The target is a peptidyl-prolyl cis-trans isomerase from Vibrio.

Target sequence: MKVHYHGELLDGTVFDSSVERGEPISFGLNQVIKGWQEGVQLMVVGEKTRFYIPSNLGYGKNGTGPIPPSAVLIFDVELLAIE

Starting minibinder sequence: QNLPRRREIFILNLSPEDIIDENGKFDIKAAKSAVQIMKIGRENPYVKEQIEKLKEEFKKKSLEPLEEFLKLLQ

Folding the sequences together gives this model.
């Protein structure tokens, strides 16, 4: 899948954004968090969707980098292509 | 071509194993994030459906009642 995405914490902290970098990214489903795997299957090409992902379907109790432990993730995802 | 509409999807396709630890006790940190999403999306039909499905799984496995846990996180 080829996407543009923008990820925020509930407090509005941006932790990752292809939109801010200006370049879409291609991912395999096996490369993304479980919350994305569940959410993207509901999308069609051309859709833009906001996902609310609980921590156990994201980065869990440990977090990663800018994502604190047990964080809810908000992703805006635009599905550009299925490859 | 239809103009895409932004929609919200609340990811709550959870099983009891996603919320409880290996001893069958609620993992409060993991469950807290799910409760936050349930509150944000409380009027969403999918969220309501997922909550009911999860309640039934807790009953089927003779686990603690999920609704009592949700009250404690208010």
């Amino acid at each position: 899948m080829k996407v543009h995405y923008h990820g925020e914490l509930l407090d509005g902290t941006v932790f990752d954004s292809s939109v801010e970098r200006g370049e879409p990214i291609s991912f395999g489903l096996n490369q993304v968090i479980k919350g994305w795997q569940e959410g993207v299957q509901l999308m069609v090409v051309g859709e833009k969707t906001r996902f609310y992902i609980p921590s156990n379907l994201g980065y869990g109790k440990n977090g990663t980098g800018p994502i604190p432990p047990s964080a809810v993730l908000i992703f805006d995802v635009e599905l550009l292509a299925i490859e | 071509q239809n103009l895409p509409r932004r929609r919200e999807i609340f990811i709550l396709n959870l099983s009891p194993e996603d919320i409880i630890d290996e001893n069958g006790k609620f993992d409060i940190k993991a469950a807290k994030s799910a409760v936050q999403i349930m509150k944000i999306g409380r009027e969403n039909p999918y969220v309501k459906e997922q909550i009911e499905k999860l309640k039934e799984e807790f009953k089927k496995k003779s686990l603690e009642p999920l609704e009592e846990f949700l009250k404690l996180l208010q």

Nothing here is measured in the lab; all structures and binding outcomes are computational predictions.

Step 1 is N13->G, at a binder loop residue that rests against target E38. Compared with the incumbent (the best design so far, here the starting one), the mutant is predicted to be worse. Glycine only grazes target E38, N56 and L57. Lost packing or a looser loop may outweigh a new salt bridge between binder D27 and target K61.

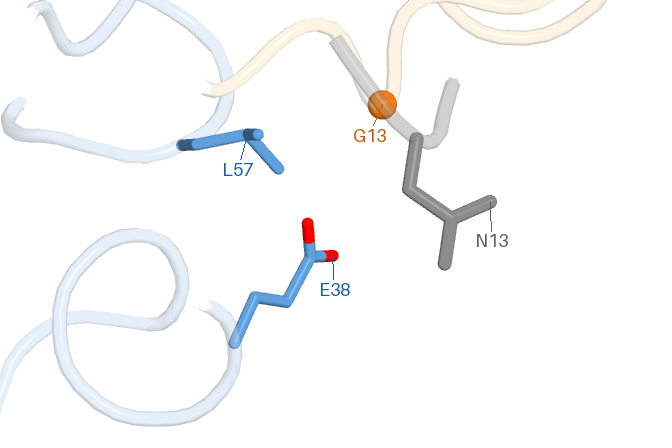
N13->G beside target E38 and L57, with the old side chain in gray, the new in orange and target residues in blue. In every panel, a dashed line is a polar contact in that particular model; the text counts only contacts that most of the models share.

Step 2 tries I40->Y in the binder's first helix, where isoleucine lies against target Y52. Binding drops, per the model. The tyrosine still meets Y52 but finds no new partner, so its larger ring may simply fit less well.

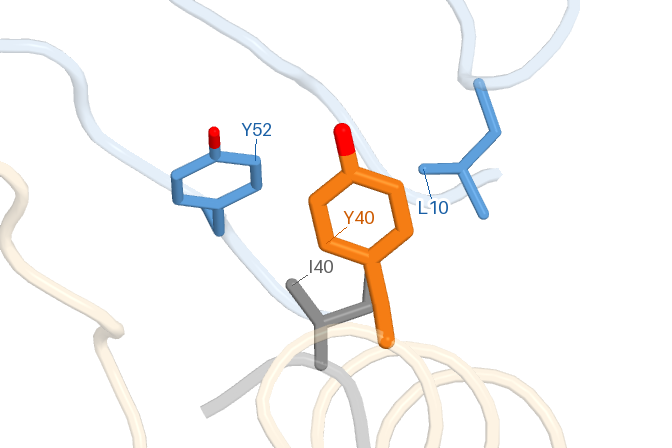
I40->Y with target L10 and Y52.

Step 3, Q36->I, changes a residue of the same helix that contacts target L10 and V72. With this mutation, the predicted association seems to hold, and the incumbent stays. Isoleucine covers the same pair, suggesting that glutamine already supplies enough nonpolar surface.

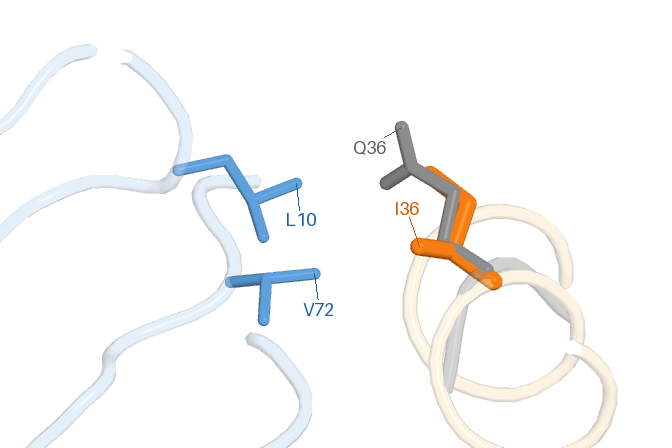
Q36->I with target L10 and V72.

Step 4 is F10->L/K29->S/I37->Y. F10, on the binder's strand, touches target Y52; in the first helix, K29 brushes target S55 and S70, while I37 nestles among target Y52, I53, P54 and V72. This form is predicted to perform far worse than the incumbent. No reliable bound arrangement emerges. Tyrosine may overcrowd position 37, but the mutations cannot be judged separately.

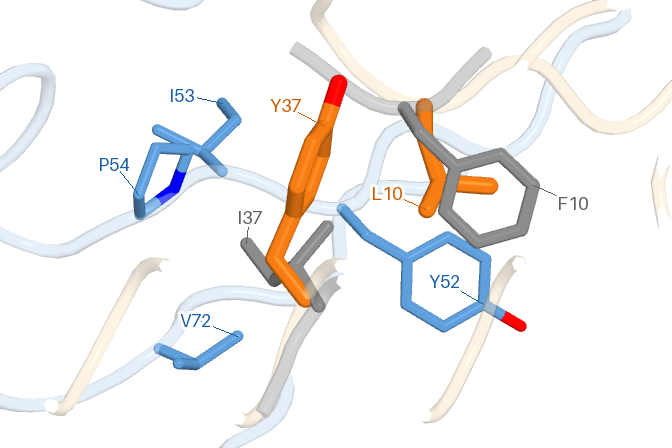
I37->Y and F10->L with target Y52, I53, P54 and V72.

Step 5 is E8->L/I11->L/L14->A. Strand residue E8 hydrogen-bonds to target Y52. In the following loop, I11 contacts target E38 and F51 through P54, and L14 leans on target L57. In silico, affinity declines relative to the incumbent. L8 trades the hydrogen bond for contact with target R50, and A14 has no lasting partner. L11 keeps its backbone bond to target Y52 but shifts toward target G35 and G39, while binder R6 loses its salt bridge to target D76. Any of these changes could contribute.

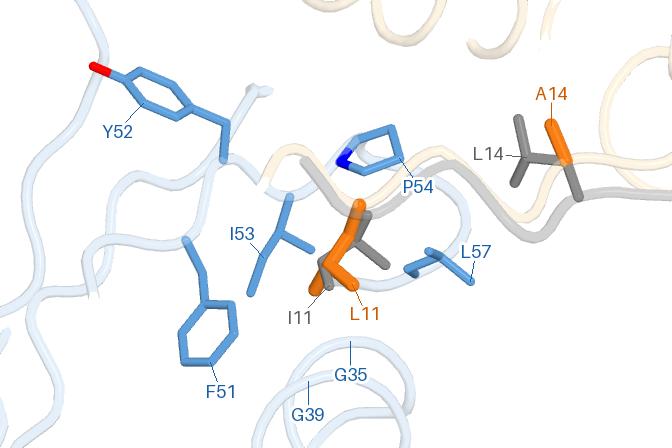
I11->L and L14->A with target G35, G39, F51 through P54, and L57.

Step 6, K29->R, replaces the helix lysine that skims target S55 and S70. Think of it as neutral for predicted binding; it is not kept. Arginine only skims target P69 and S70, so both the charge and the marginal role persist.

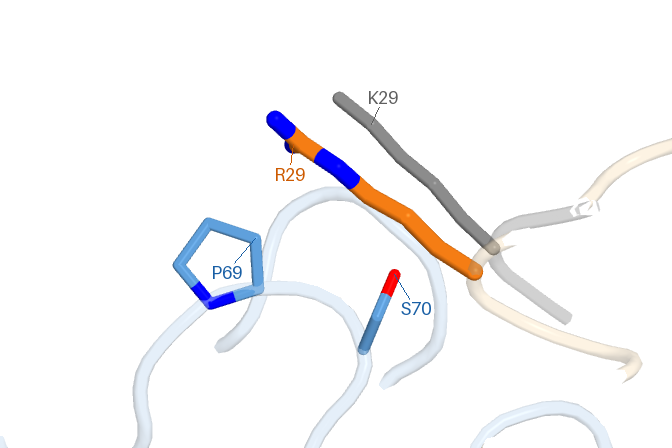
K29->R with target P69 and S70.

Step 7 is A30->Y, at a helix alanine in faint contact with target S55 and N56. Set against the incumbent, it computes as equivalent and is left out. The ring makes no stable contact with the target. Binder R7 loses a backbone bond to target K48, and binder I11 its contact with target F51, at no evident cost.

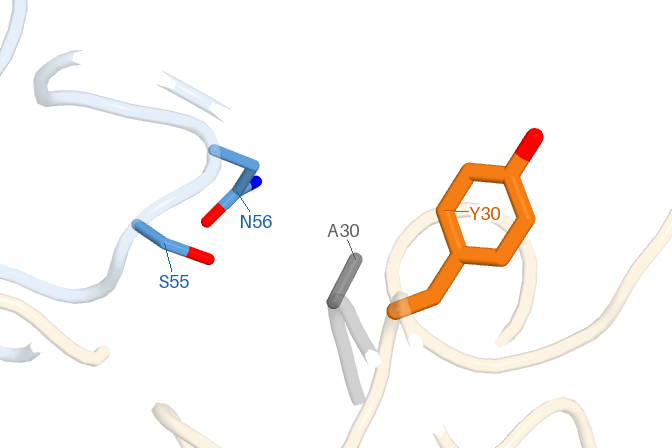
A30->Y with target S55 and N56.

Step 8 tries R6->Q/I11->Y/S33->M. Loop residue R6 lies along target R50 and pairs with target D76, I11 sits against target E38 and F51 through P54, and helix residue S33 touches target P54 and hydrogen-bonds to target S55. Modelled binding drops sharply. The binder can no longer be placed with confidence. Added bulk at positions 11 and 33 is a plausible cause, as is the removal of polar bonds.

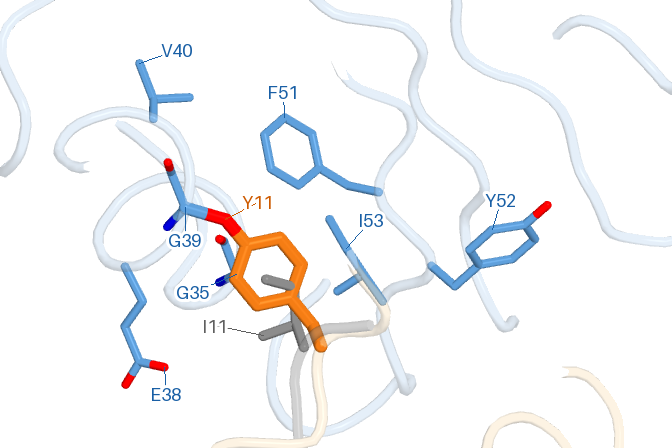
I11->Y amid target G35, E38, G39, V40 and F51 through I53.

Step 9 is N13->K/D18->W/I40->Q. N13 contacts target E38, loop residue D18 makes a backbone hydrogen bond to target N56, and I40 covers target Y52. With these mutations, the predicted association deteriorates severely. There is no dependable complex to inspect. A polar residue at 40 or a large ring at 18 could be responsible, though neither is tested alone.

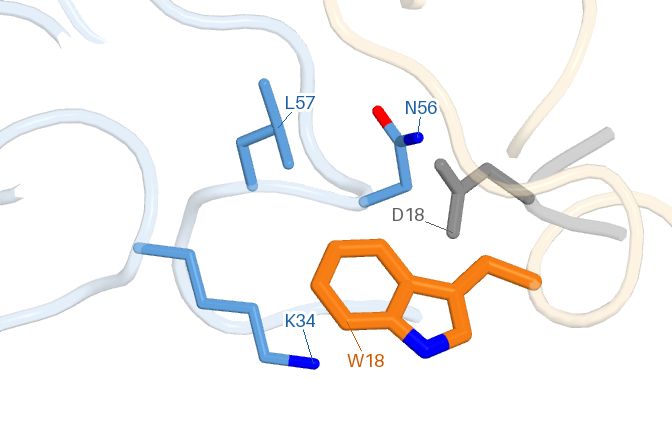
D18->W with target K34, N56 and L57.

Step 10 is K29->E/Q50->R/P65->A. K29 only just reaches target S55 and S70, while Q50 and P65, in the binder's second and third helices, have no regular target contact. This form is predicted to perform better and becomes the incumbent. E29 hydrogen-bonds to target S70, binder D27 gains a salt bridge to target K61, and the other two sites remain out of contact. A negative charge may suit the surroundings of K61, but the distant mutations could also help through the fold.

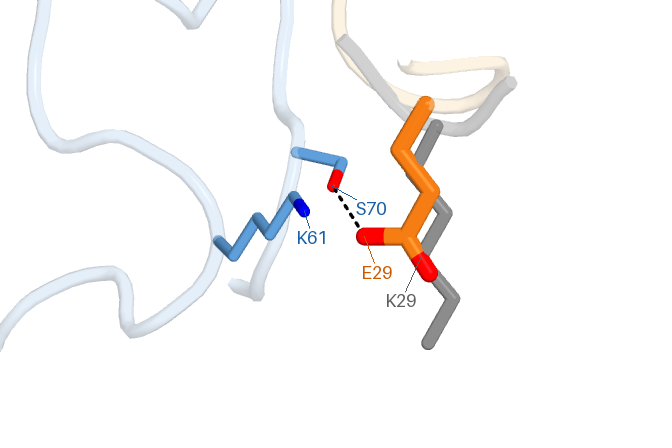
K29->E with target K61 and S70.

Step 11, A30->F, alters a helix alanine that now grazes only target N56. In silico, affinity is on par with the incumbent, which stays. The ring settles against N56 while binder I11 loses contact with target F51. As with tyrosine, an aromatic side chain here seems to offer no net benefit.

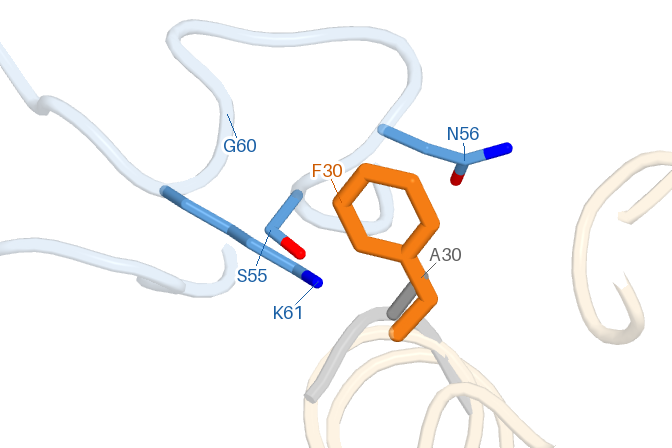
A30->F with target S55, N56, G60 and K61.

Step 12, F10->Y, adds a hydroxyl to the strand ring that lies against target Y52. Think of it as a neutral mutation for computed binding, so F10 remains. The contact with Y52 persists, and the hydroxyl apparently adds nothing.

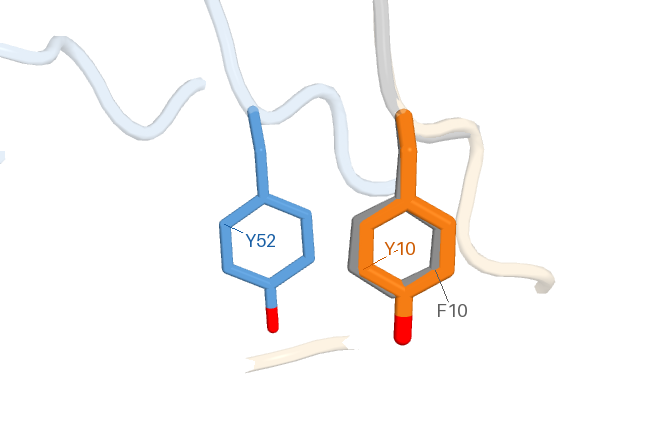
F10->Y with target Y52.

Step 13 is Q36->E, where the incumbent's helix glutamine touches target V72. The predicted result is equivalent, and glutamine is retained. Glutamate contacts target L10 and V72, while binder I11 slips off target F51. Glutamine, isoleucine and glutamate all serve here, which suggests that their carbon atoms matter more than their polarity.

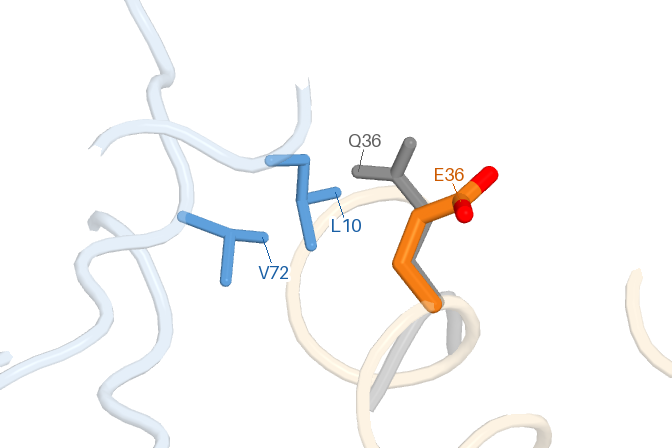
Q36->E with target L10 and V72.

Step 14 tries I9->T/E29->Q/A34->K. Strand residue I9 fits against target L42, T49 and F51, with backbone bonds to target R50 and Y52. In the helix, E29 bonds to target S70 and A34 brushes target P54. Binding falls steeply, per the model. No trustworthy placement is found. Threonine may weaken the hydrophobic anchor and lysine may crowd P54, but their shares are unknown.

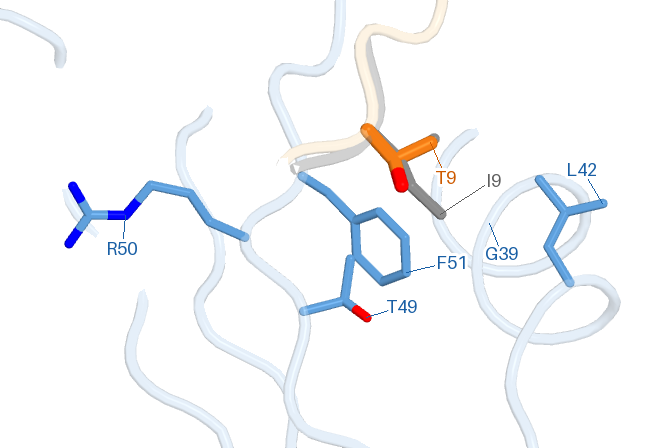
I9->T with target G39, L42, T49, R50 and F51.

Step 15, D18->T, changes a loop residue that makes only glancing contact with target N56 in the incumbent. The modelled association seems to hold, and the mutation is not adopted. T18 makes a backbone hydrogen bond to N56, and binder I11 loses contact with target F51. Aspartate makes that bond in the starting design, so threonine probably contributes little of its own.

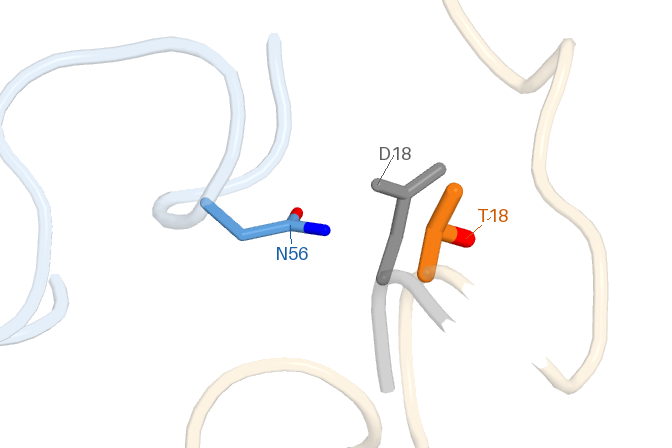
D18->T with target N56.

Step 16 is A30->Q/S33->Y/Q36->M, all in the first helix. A30 grazes target N56, S33 tucks against target P54 and bonds to target S55, and Q36 touches target V72. This form is expected to perform far worse than the incumbent. Its position on the target is uncertain. Since positions 30 and 36 tolerate other substitutions, the bulky replacement for S33 is the likeliest cause, though it is not isolated.

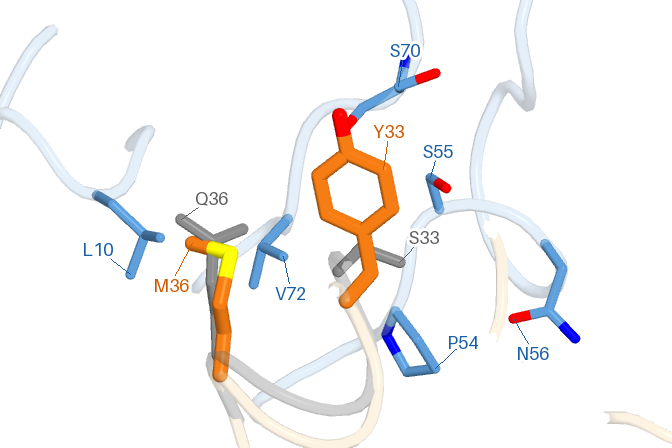
S33->Y and Q36->M with target L10, P54, S55, N56, S70 and V72.

Step 17, R7->N, replaces a strand arginine that forms a salt bridge with target E47, bonds to the backbone of target L42 and lies on target T49. Computed affinity is on par with the incumbent, which is retained. N7 keeps only the backbone pairing with target R50, and binder I11 loses contact with target F51. Binder R6 no longer sits near the like charge of target R50, which may offset these losses.

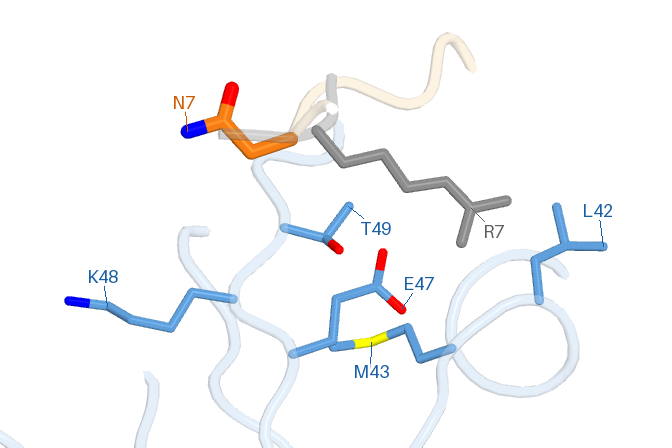
R7->N with target L42, M43, E47, K48 and T49.

Step 18 is I19->F, at a loop residue with no persistent target contact. Think of it as a large upgrade to predicted binding, making this the new incumbent. F19 also stays off the target, but binder L14 now reaches target N56 and binder A30 gains a backbone hydrogen bond to it. The ring may brace the loop from within, although direct contacts do not explain the gain.

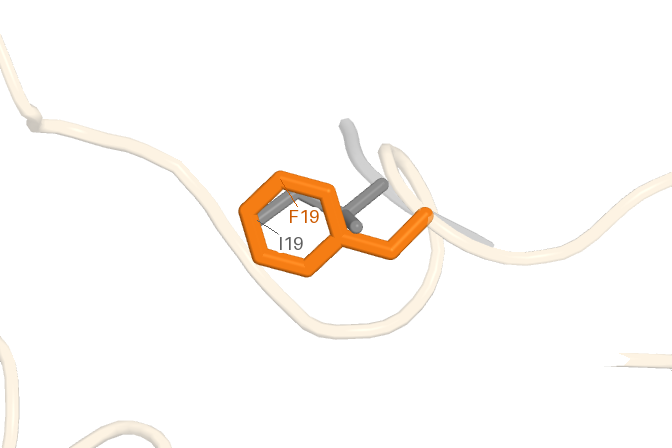
I19->F, with no target residue near enough to be drawn.

Step 19 is R6->E/I9->N/N13->G. R6 pairs with target D76, I9 holds the strand against target L42, T49 and F51, and N13 now just brushes target E38 and L57. Relative to the incumbent, the prediction is far worse. E6 disengages and N9 loses both its packing and its backbone pairing, though G13 gains a backbone bond to target E38. Binder R7, I11 and L14 also lose contacts. A polar residue on the hydrophobic patch, together with an acid near target D76, probably loosens the strand.

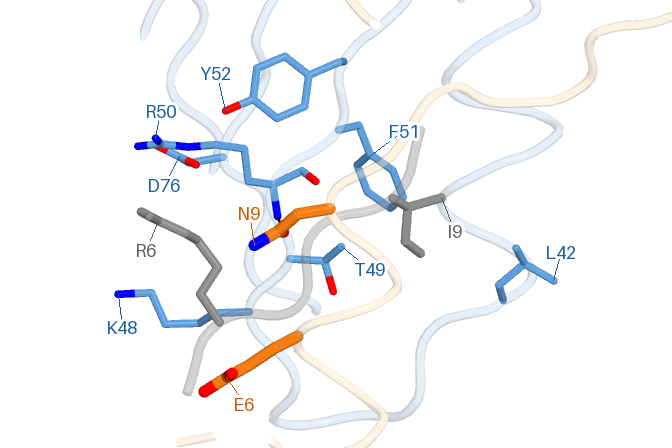
I9->N and R6->E with target L42, K48 through Y52, and D76.

The best design overall comes from step 18. It carries I19->F/K29->E/Q50->R/P65->A and is predicted to bind far better than the start, with a confidently modelled interface.

Final sequence: QNLPRRREIFILNLSPEDFIDENGKFDIEAAKSAVQIMKIGRENPYVKERIEKLKEEFKKKSLEALEEFLKLLQ

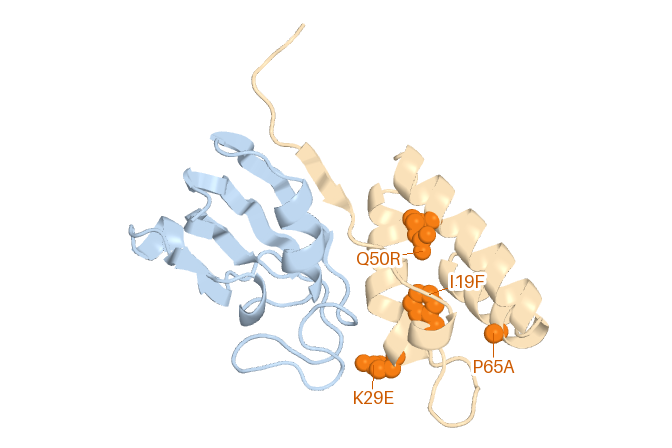
The whole final complex, with the target in pale blue, the binder in pale orange and side chains that differ from the start as orange spheres.

The predictions favor a binder whose strand pairs, backbone to backbone, with target K48, R50 and Y52. Hydrophobic I9 and I11 on the binder cover the patch around target F51, and binder L14 reaches target L57. Binder E8, F10, I37 and I40 surround target Y52, with either phenylalanine or tyrosine acceptable at 10 and isoleucine preferred over tyrosine at 40. A small hydrogen-bonding residue at binder position 33 appears to suit target S55.

Around this core, the predictions favor phenylalanine at binder position 19 and asparagine over glycine at 13. They also favor glutamate at 29, facing target S70, though only as tested together with binder R50 and A65. Binder positions 7, 18, 30 and 36 accept the single substitutions tried without improving. The changes to avoid appear to be polar residues at 9, bulky ones at 11, 33 or 37, and loss of the salt bridge from binder R6 to target D76, each inferred from steps that combine several mutations.